Mutations in a minibinder against a DUF433 domain-containing protein

The binder covered a mostly helical surface of its target, a DUF433 domain-containing protein, where hydrophobic side chains lay among charged ones and several loops added to the site. The binder itself had 76 residues in three helices. All structures and changes in binding described here were predicted by computation, and none was measured.

Target sequence: MQVVEPITHIRRDERGVAWIDDSNTKVIEVAMDHVAYGWNAQEIHAAHPHLSLGAIHAALSYYHDHKVQLDEQMERQLENYRKLRAEAPGQLKRESLEKRLGAK

Starting binder sequence: GSSDAAEAAADKFYFLLSRLVDRLGRALKARSLSKRTLYMMLEQQAKHATTPEMKEAMREVIEIVNRVLARQEAAQ

The two are predicted to dock like this:
């Protein structure tokens, strides 16, 4: 009989969002880099230097095991962004940036 | 054409920048990342800023991050 080792590094919160360790980084954020830029784990690590390569590989494994769900979520996020962008094309409003970054 | 490619690149740039802002906001609130790490994340996105407008967007985000970090350092 084989023992199934649990997937390490990946934690789901109460809303079902998948997070990487205690890093304050979501799996979908790593997956977006992978999908949008075609990056491998080393290239992702350059953009997420606080994550170990093991954590990045776990996130990519999780993404591919949940690909339909996460691709749908990315598409919804892109659609929402495009709707908001139609009101202010090509720019992020300064006041919104300040609020989101905690300056106000 | 090349106009369509530029629009697609801009769409991708601003979408991913918006996602980075949310990541940075969470990291700044939690104080979970070093200044070095935050700037590396910003620098990686800045590599994709190919127009003056995109570069201005990067400058705005970096400026705000710097203000938050200075406030946090002054409070220590």
């Amino acid at each position: 009989m084989q023992v199934v080792e649990p997937i390490t590094h990946i934690r789901r919160d109460e809303r079902g969002v998948a997070w990487i360790d205690d890093s304050n980084t979501k799996v979908i954020e790593v997956a977006m880099d992978h999908v949008a830029y075609g990056w491998n784990a080393q290239e992702i690590h350059a953009a997420h230097p606080h994550l170990s390569l093991g954590a990045i590989h776990a996130a990519l494994s999780y993404y591919h095991d949940h690909k339909v769900q996460l691709d749908e979520q990315m598409e919804r996020q892109l659609e929402n962004y495009r709707k908001l962008r139609a009101e202010a094309p090509g720019q992020l409003k300064r006041e919104s940036l300040e609020k989101r970054l905690g300056a106000k | 054409g090349s106009s369509d490619a530029a629009e697609a690149a801009a769409d991708k740039f601003y979408f991913l920048l918006s996602r980075l802002v949310d990541r940075l906001g969470r990291a700044l609130k939690a104080r979970s990342l070093s200044k070095r790490t935050l700037y590396m994340m910003l620098e990686q996105q800045a590599k994709h800023a190919t127009t003056p407008e995109m570069k201005e967007a990067m400058r705005e985000v970096i400026e705000i991050v710097n203000r938050v970090l200075a406030r946090q350092e002054a409070a220590q």

Each round mutated the template, meaning the best design so far, and was compared with it. Mutations were carried forward only when a design became the new template.

Round 1 put valine in place of Asp11, glutamate in place of Leu16 and methionine in place of Arg26, and was expected to give a weaker binder. These first-helix mutations removed salt bridges from Asp11 to the target's Arg82 and Arg85, and from Arg26 to its Glu29. Glu16 also brought a charge against target Ala36 and Tyr37. Any of these changes could have contributed.

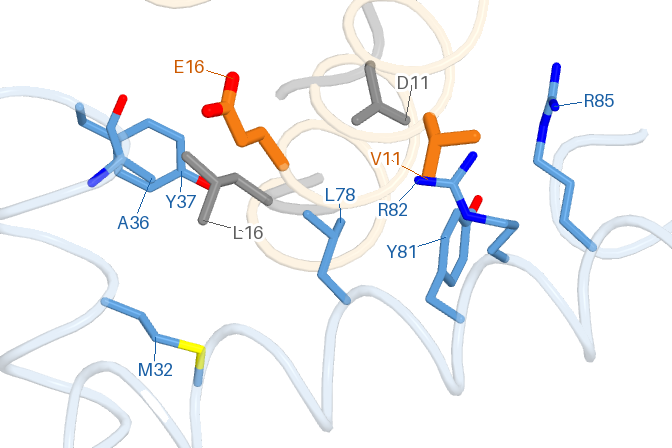
Valine in place of Asp11 and glutamate in place of Leu16, with old side chains gray, new ones orange and target residues, including Ala36, Tyr37, Arg82 and Arg85, blue. Dashes in these pictures mark polar contacts in a single prediction; the discussion ignores those that don't recur across predictions.

Round 2 tried asparagine in place of Arg19 and valine in place of Ile64. Predicted binding stayed about the same. Asn19 still touched target Met32, and the smaller Val64, in the third helix, still reached target Arg94, Leu97, Glu98 and Leu101.

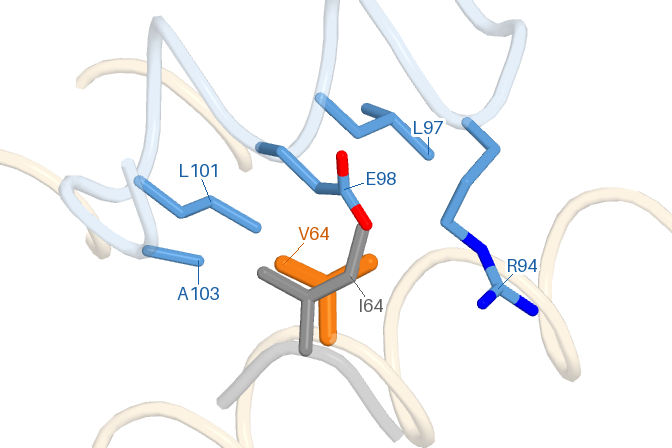
Valine in place of Ile64, beside target Arg94, Leu97, Glu98 and Leu101.

With histidine in place of Leu24, arginine in place of His48 and histidine in place of Arg71, the round 3 design was expected to bind about as well as the template. Arg48 kept the contact with target Tyr37. Position 24 largely withdrew from target Leu101 and position 71 lost its hydrogen bond to the backbone of target Ala103, suggesting that neither contact was essential.

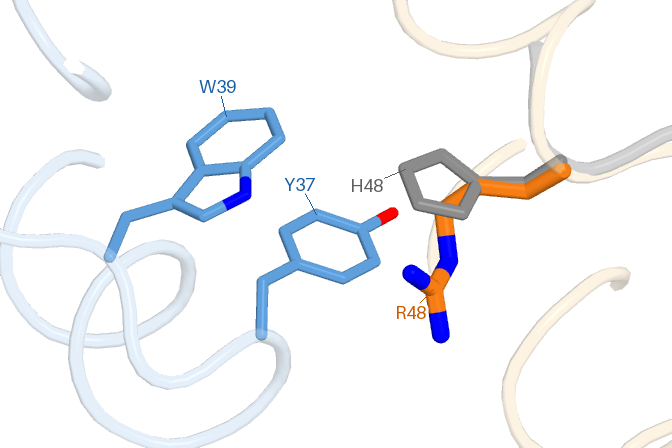
Arginine in place of the binder's His48, beside target Tyr37 and Trp39.

Round 4 introduced arginine in place of both Ser32 and Glu53, with little change in expected binding. From a binder loop, Arg32 formed a hydrogen bond to the backbone of the target's Asp22, without evident benefit. Position 53 only grazed target Gln91 with either charge.

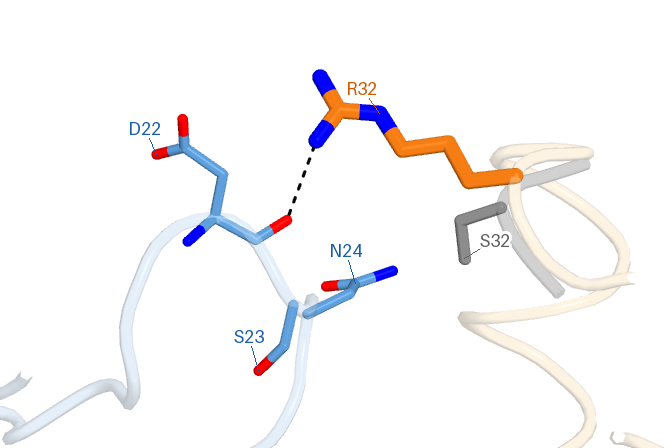
Arginine in place of Ser32, near target Asp22, Ser23 and Asn24.

In round 5, serine in place of Ala30 and glutamate in place of Arg67 were expected to give a binder of similar strength. Ser30 gained a hydrogen bond to target Asn24. Arg67 had paired with target Glu98 while lying near the like-charged target Arg94. Glu67 reversed that arrangement, so attraction and repulsion probably offset each other either way.

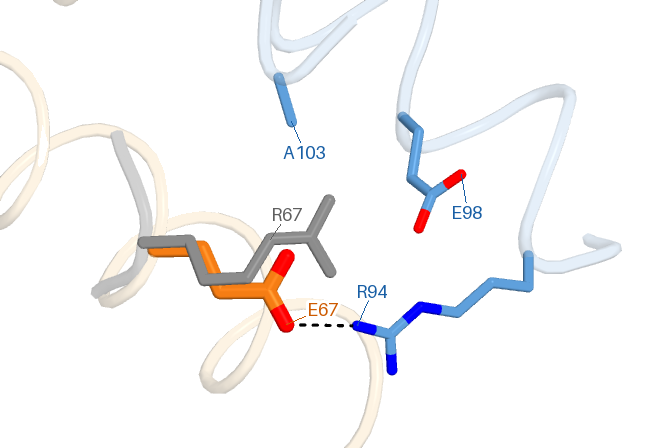
Glutamate in place of Arg67, with target Arg94 and Glu98.

Round 6 combined histidine in place of Arg23, arginine in place of Thr37 and phenylalanine in place of Val68. The result was expected to be a weaker binder. Position 23 left target Glu29 and hydrogen-bonded to target Asp33, while position 37, in the second helix, lost its seat on target Pro49 and His50. Phe68 lay against target Gly102 and Ala103. The binder's pose shifted too, making the cause hard to assign.

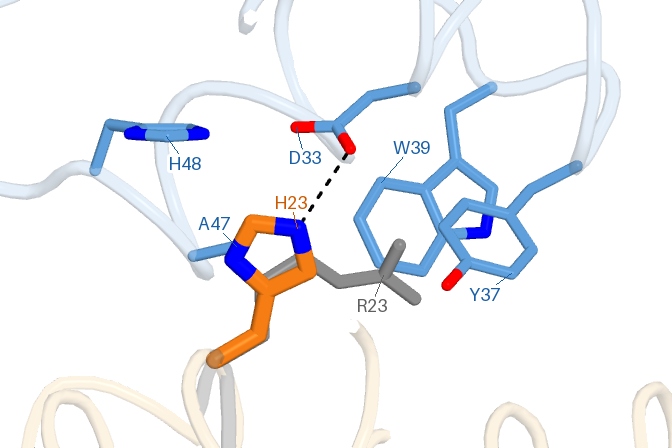
Histidine in place of Arg23, with the old binder overlaid on the new pose, near target Asp33, Trp39, Ala47 and His48.

Round 7 put tyrosine in place of Val21, valine in place of Leu28 and tryptophan in place of His48, and was expected to yield a far weaker binder. Val21 had nestled among target Leu97, Arg100 and Leu101. Of these, tyrosine kept only Leu97, reaching instead to target Lys93, and the binder's Ser18 lost its hydrogen bonds to target Arg100. The other mutated positions kept their partners, so an oversized ring at 21 was a plausible cause, though it was not tested alone.

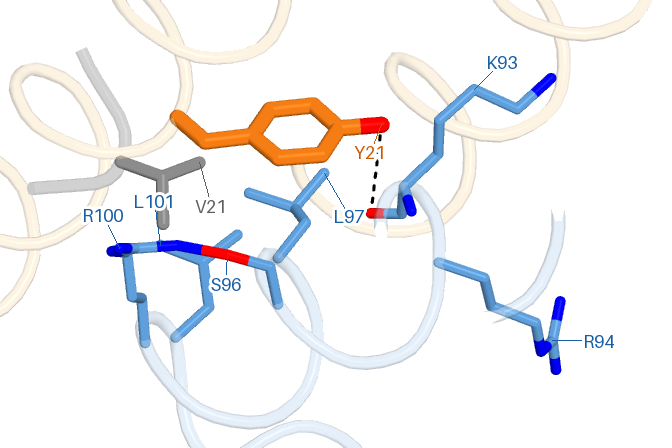
Tyrosine in place of Val21, with target Lys93, Leu97, Arg100 and Leu101.

Round 8 tried glutamine in place of both Arg23 and Met40, and methionine in place of Gln44. This design was expected to be a stronger binder and became the template. In the second helix, Gln40 stayed against target Pro49 and added a hydrogen bond to the backbone of target Ala46. Met44 covered that alanine as well as target Trp39 and Ala47, a nonpolar patch that may suit methionine better than an amide. Gln23 still touched target Glu29 but no longer the target's His48. The gain belonged to the three mutations together.

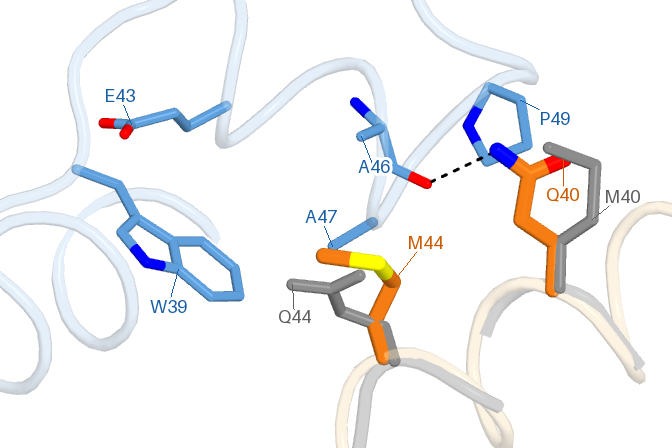
Methionine in place of Gln44 and glutamine in place of Met40, with target Trp39, Ala46, Ala47 and Pro49.

Glutamine in place of Arg19, isoleucine in place of His48 and glutamate in place of Val68 made up round 9, whose design was expected to be a weaker binder. Position 19 lost its hydrogen bond to target Gln77, and Glu68 met target Gly102 where valine had met target Ala103. Ile48 stayed on target Tyr37. The binder's Arg26 and Gln40 also lost hydrogen bonds, so the cost may have been spread across the interface.

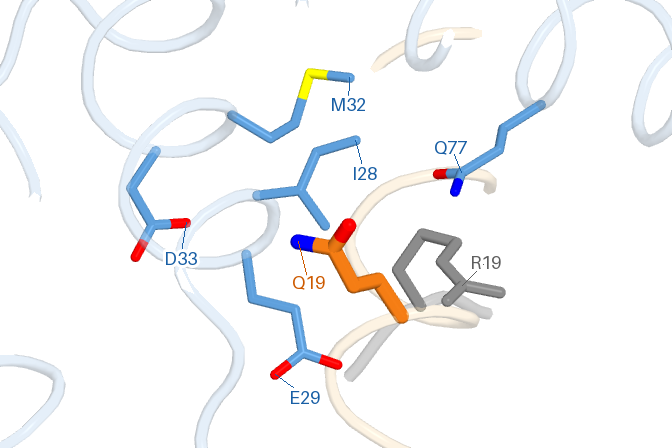
Glutamine in place of Arg19, near target Glu29, Met32 and Gln77.

Round 10 used valine in place of both Ser18 and Met44, and lysine in place of His48. Expected binding was essentially unchanged. Val18 gave up hydrogen bonds to target Arg100 but reached target Leu92, perhaps a compensating nonpolar contact. Val44 retained target Trp39 and Ala47, and Lys48 retained target Tyr37.

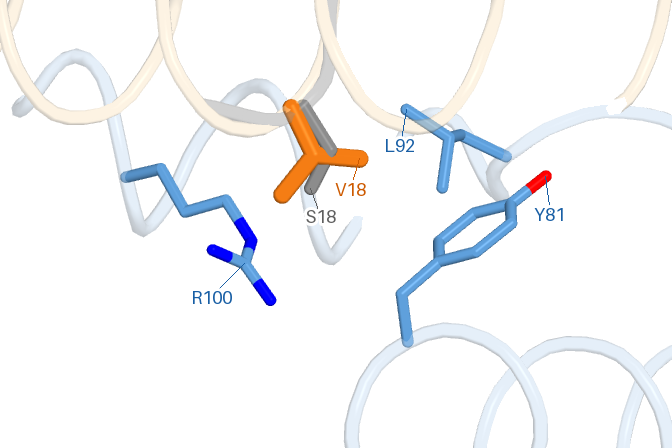
Valine in place of Ser18, with target Tyr81, Leu92 and Arg100.

In round 11, phenylalanine in place of Tyr14 and aspartate in place of Ser18 were expected to make a stronger binder, and both entered the template. Asp18 turned serine's hydrogen bond with target Arg100 into a salt bridge, joining the binder's Asp22 on the same arginine. Phe14 only brushed target Tyr81, Arg85 and Gln91, where tyrosine had rested more closely. The new charge pair offered the simpler explanation, but the mutations were not separated.

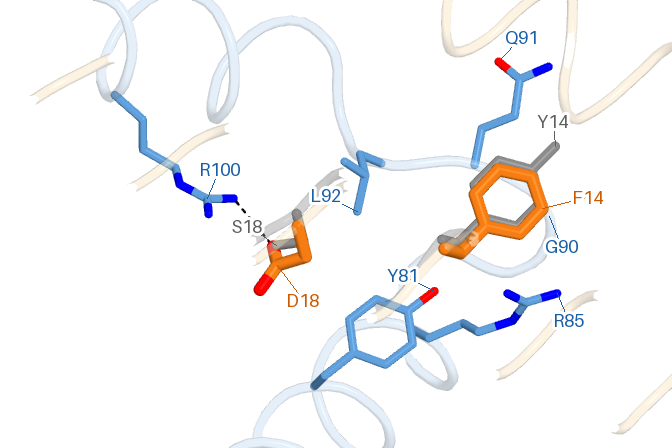
Aspartate in place of Ser18 and phenylalanine in place of Tyr14, with target Tyr81, Arg85, Gln91 and Arg100.

Round 12 put serine in place of Gly1 and leucine in place of Phe15. A weaker binder was expected. Position 1 had no lasting contact with the target in either form, which pointed to position 15. There leucine still met target Gln77 and Leu78 but lost target Tyr81, probably because it lacked the reach and flat face of the aromatic ring.

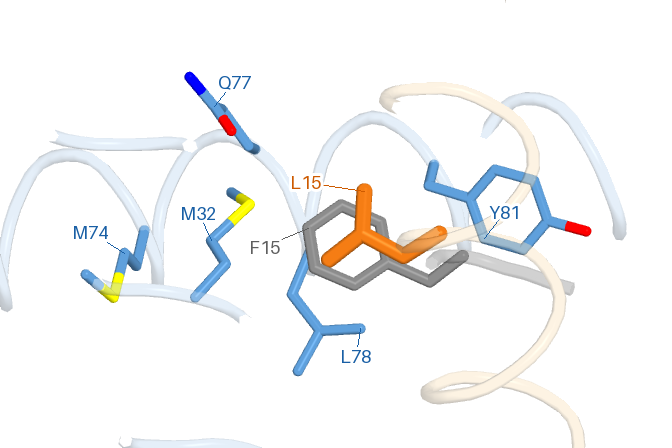
Leucine in place of Phe15, with target Gln77, Leu78 and Tyr81.

With tyrosine in place of Phe14 and asparagine in place of Asp18, the round 13 design was expected to be a weaker binder. Asparagine, similar in shape to aspartate but neutral, hydrogen-bonded to target Arg100 without a salt bridge. It also lost contact with target Tyr81, which Tyr14 regained. This supported a role for negative charge at 18, although position 14 had again changed alongside it.

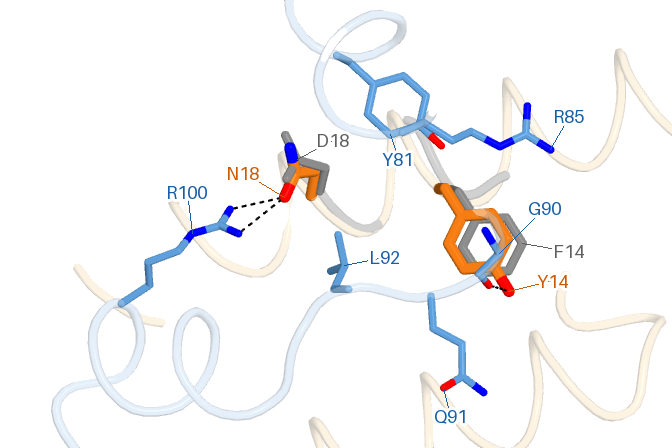
Asparagine in place of Asp18 and tyrosine in place of Phe14, near target Tyr81 and Arg100.

Round 14 tested isoleucine in place of Leu16 and glutamine in place of His48, and predicted binding held about level. Ile16 remained on target Ala36 and Tyr37 and added target Met32, while Gln48 lay against target Tyr37 and Trp39 as histidine had.

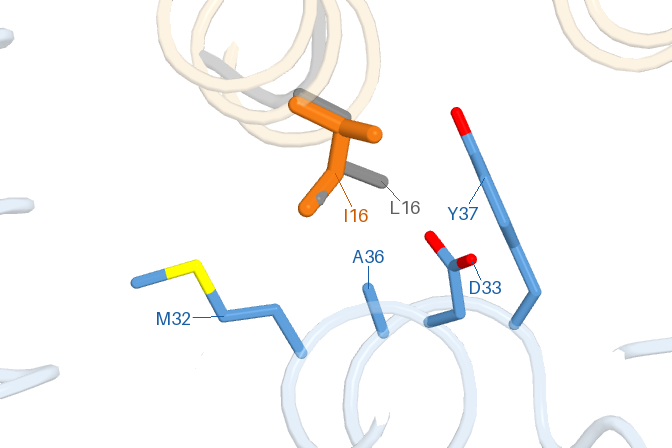
Isoleucine in place of Leu16, with target Met32, Ala36 and Tyr37.

Round 15 brought leucine in place of Phe15, isoleucine in place of Leu16 and aspartate in place of Glu60, and was expected to produce a weaker binder. Leu15 again failed to reach target Tyr81, and Ile16 this time lost target Ala36. The shorter Asp60 kept the salt bridge to target Arg94 but left target Leu97. Since Ile16 had been tolerated in round 14, suspicion fell mainly on position 15 and possibly on 60.

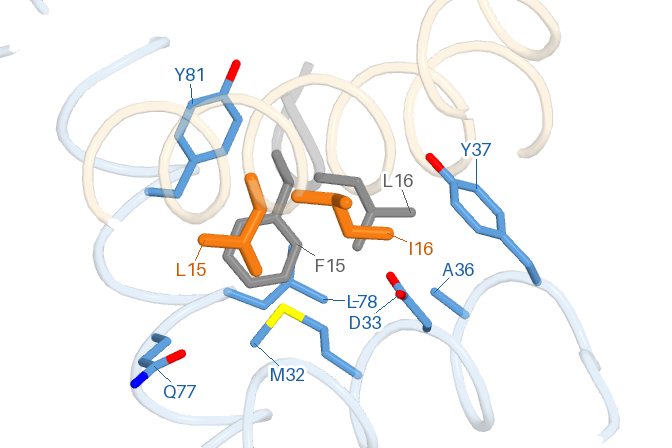
Leucine in place of Phe15 and isoleucine in place of Leu16, with target Met32, Tyr37, Leu78 and Tyr81.

In round 16, proline in place of Asp11, phenylalanine in place of Asp22 and alanine in place of Leu24 were expected to leave a weaker binder. Removing the aspartates broke salt bridges to target Arg82 and Arg100, and the pose shifted. Proline, which lacks a backbone amide hydrogen, may also have disturbed the first helix. Position 24 only skimmed target Leu101 before and after.

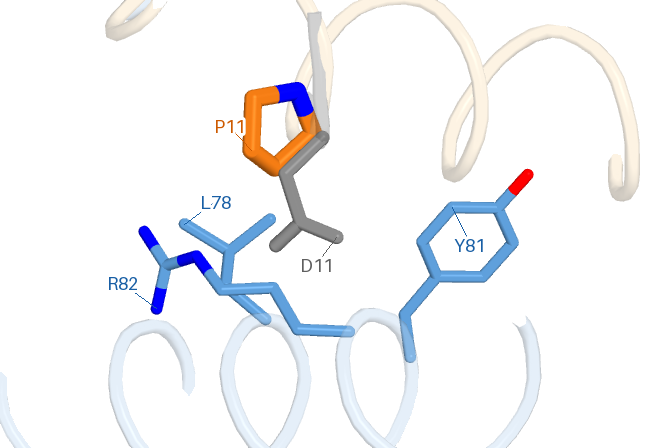
Proline in place of Asp11, with the old binder overlaid on the new pose, near target Leu78, Tyr81 and Arg82.

Round 17 combined tyrosine in place of Phe14, leucine in place of Gln40 and isoleucine in place of Glu60. The design was expected to be a weaker binder. Leu40 still touched target Pro49 but could not hydrogen-bond to the backbone of target Ala46, and Ile60 met target Arg94 without a salt bridge. Those polar losses were plausible causes, though Tyr14, in light contact with target Tyr81, could not be excluded.

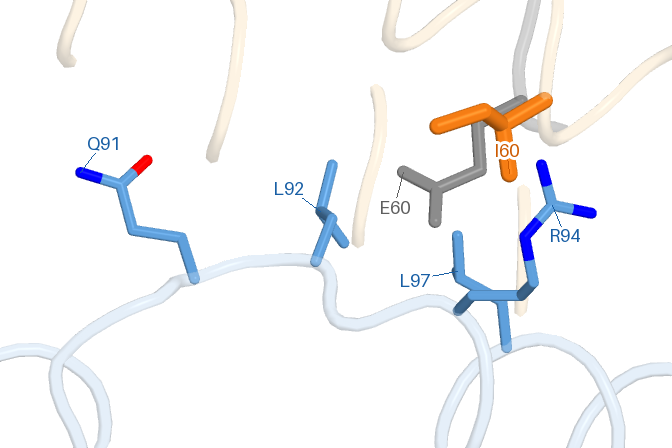
Isoleucine in place of Glu60, near target Arg94 and Leu97.

The best design overall came from round 11 and was expected to be a far stronger binder than the starting one. It carried Gln23, Gln40 and Met44 from round 8, together with Phe14 and Asp18.

Final binder sequence: GSSDAAEAAADKFFFLLDRLVDQLGRALKARSLSKRTLYQMLEMQAKHATTPEMKEAMREVIEIVNRVLARQEAAQ

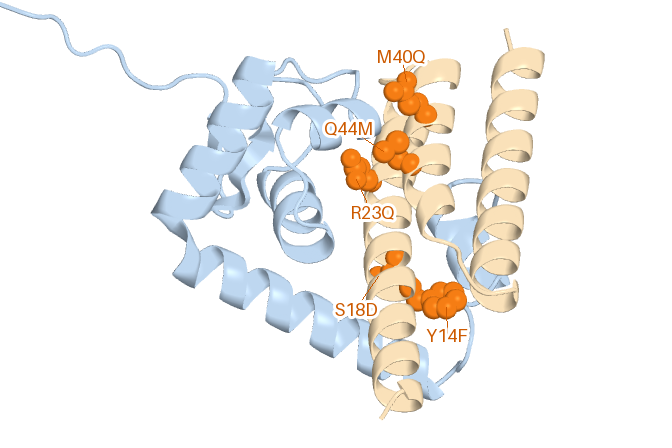
The whole final complex, with the target pale blue, the binder pale orange and side chains that differ from the start as orange spheres.

The predictions favored a first helix combining nonpolar contacts with acids facing the target's arginines. That meant an aromatic ring at binder position 15 against target Tyr81, an aliphatic side chain at 16 against target Ala36 and Tyr37, and a compact one at 21 between target Leu97 and Leu101. Aspartate at 11 faced target Arg82, and aspartates at 18 and 22 faced target Arg100. In the other helices, the favored design had a hydrogen-bond donor at 40 for the backbone of target Ala46, a nonpolar residue at 44 on target Trp39, and glutamate at 60 beside target Arg94. Binder positions 48, 64 and 67 tolerated some variation. Because mutations always came in groups, these preferences remained inferences, but the predictions argued against bulk at 21, leucine at 15, proline within the first helix and removal of the acids paired with the target's arginines.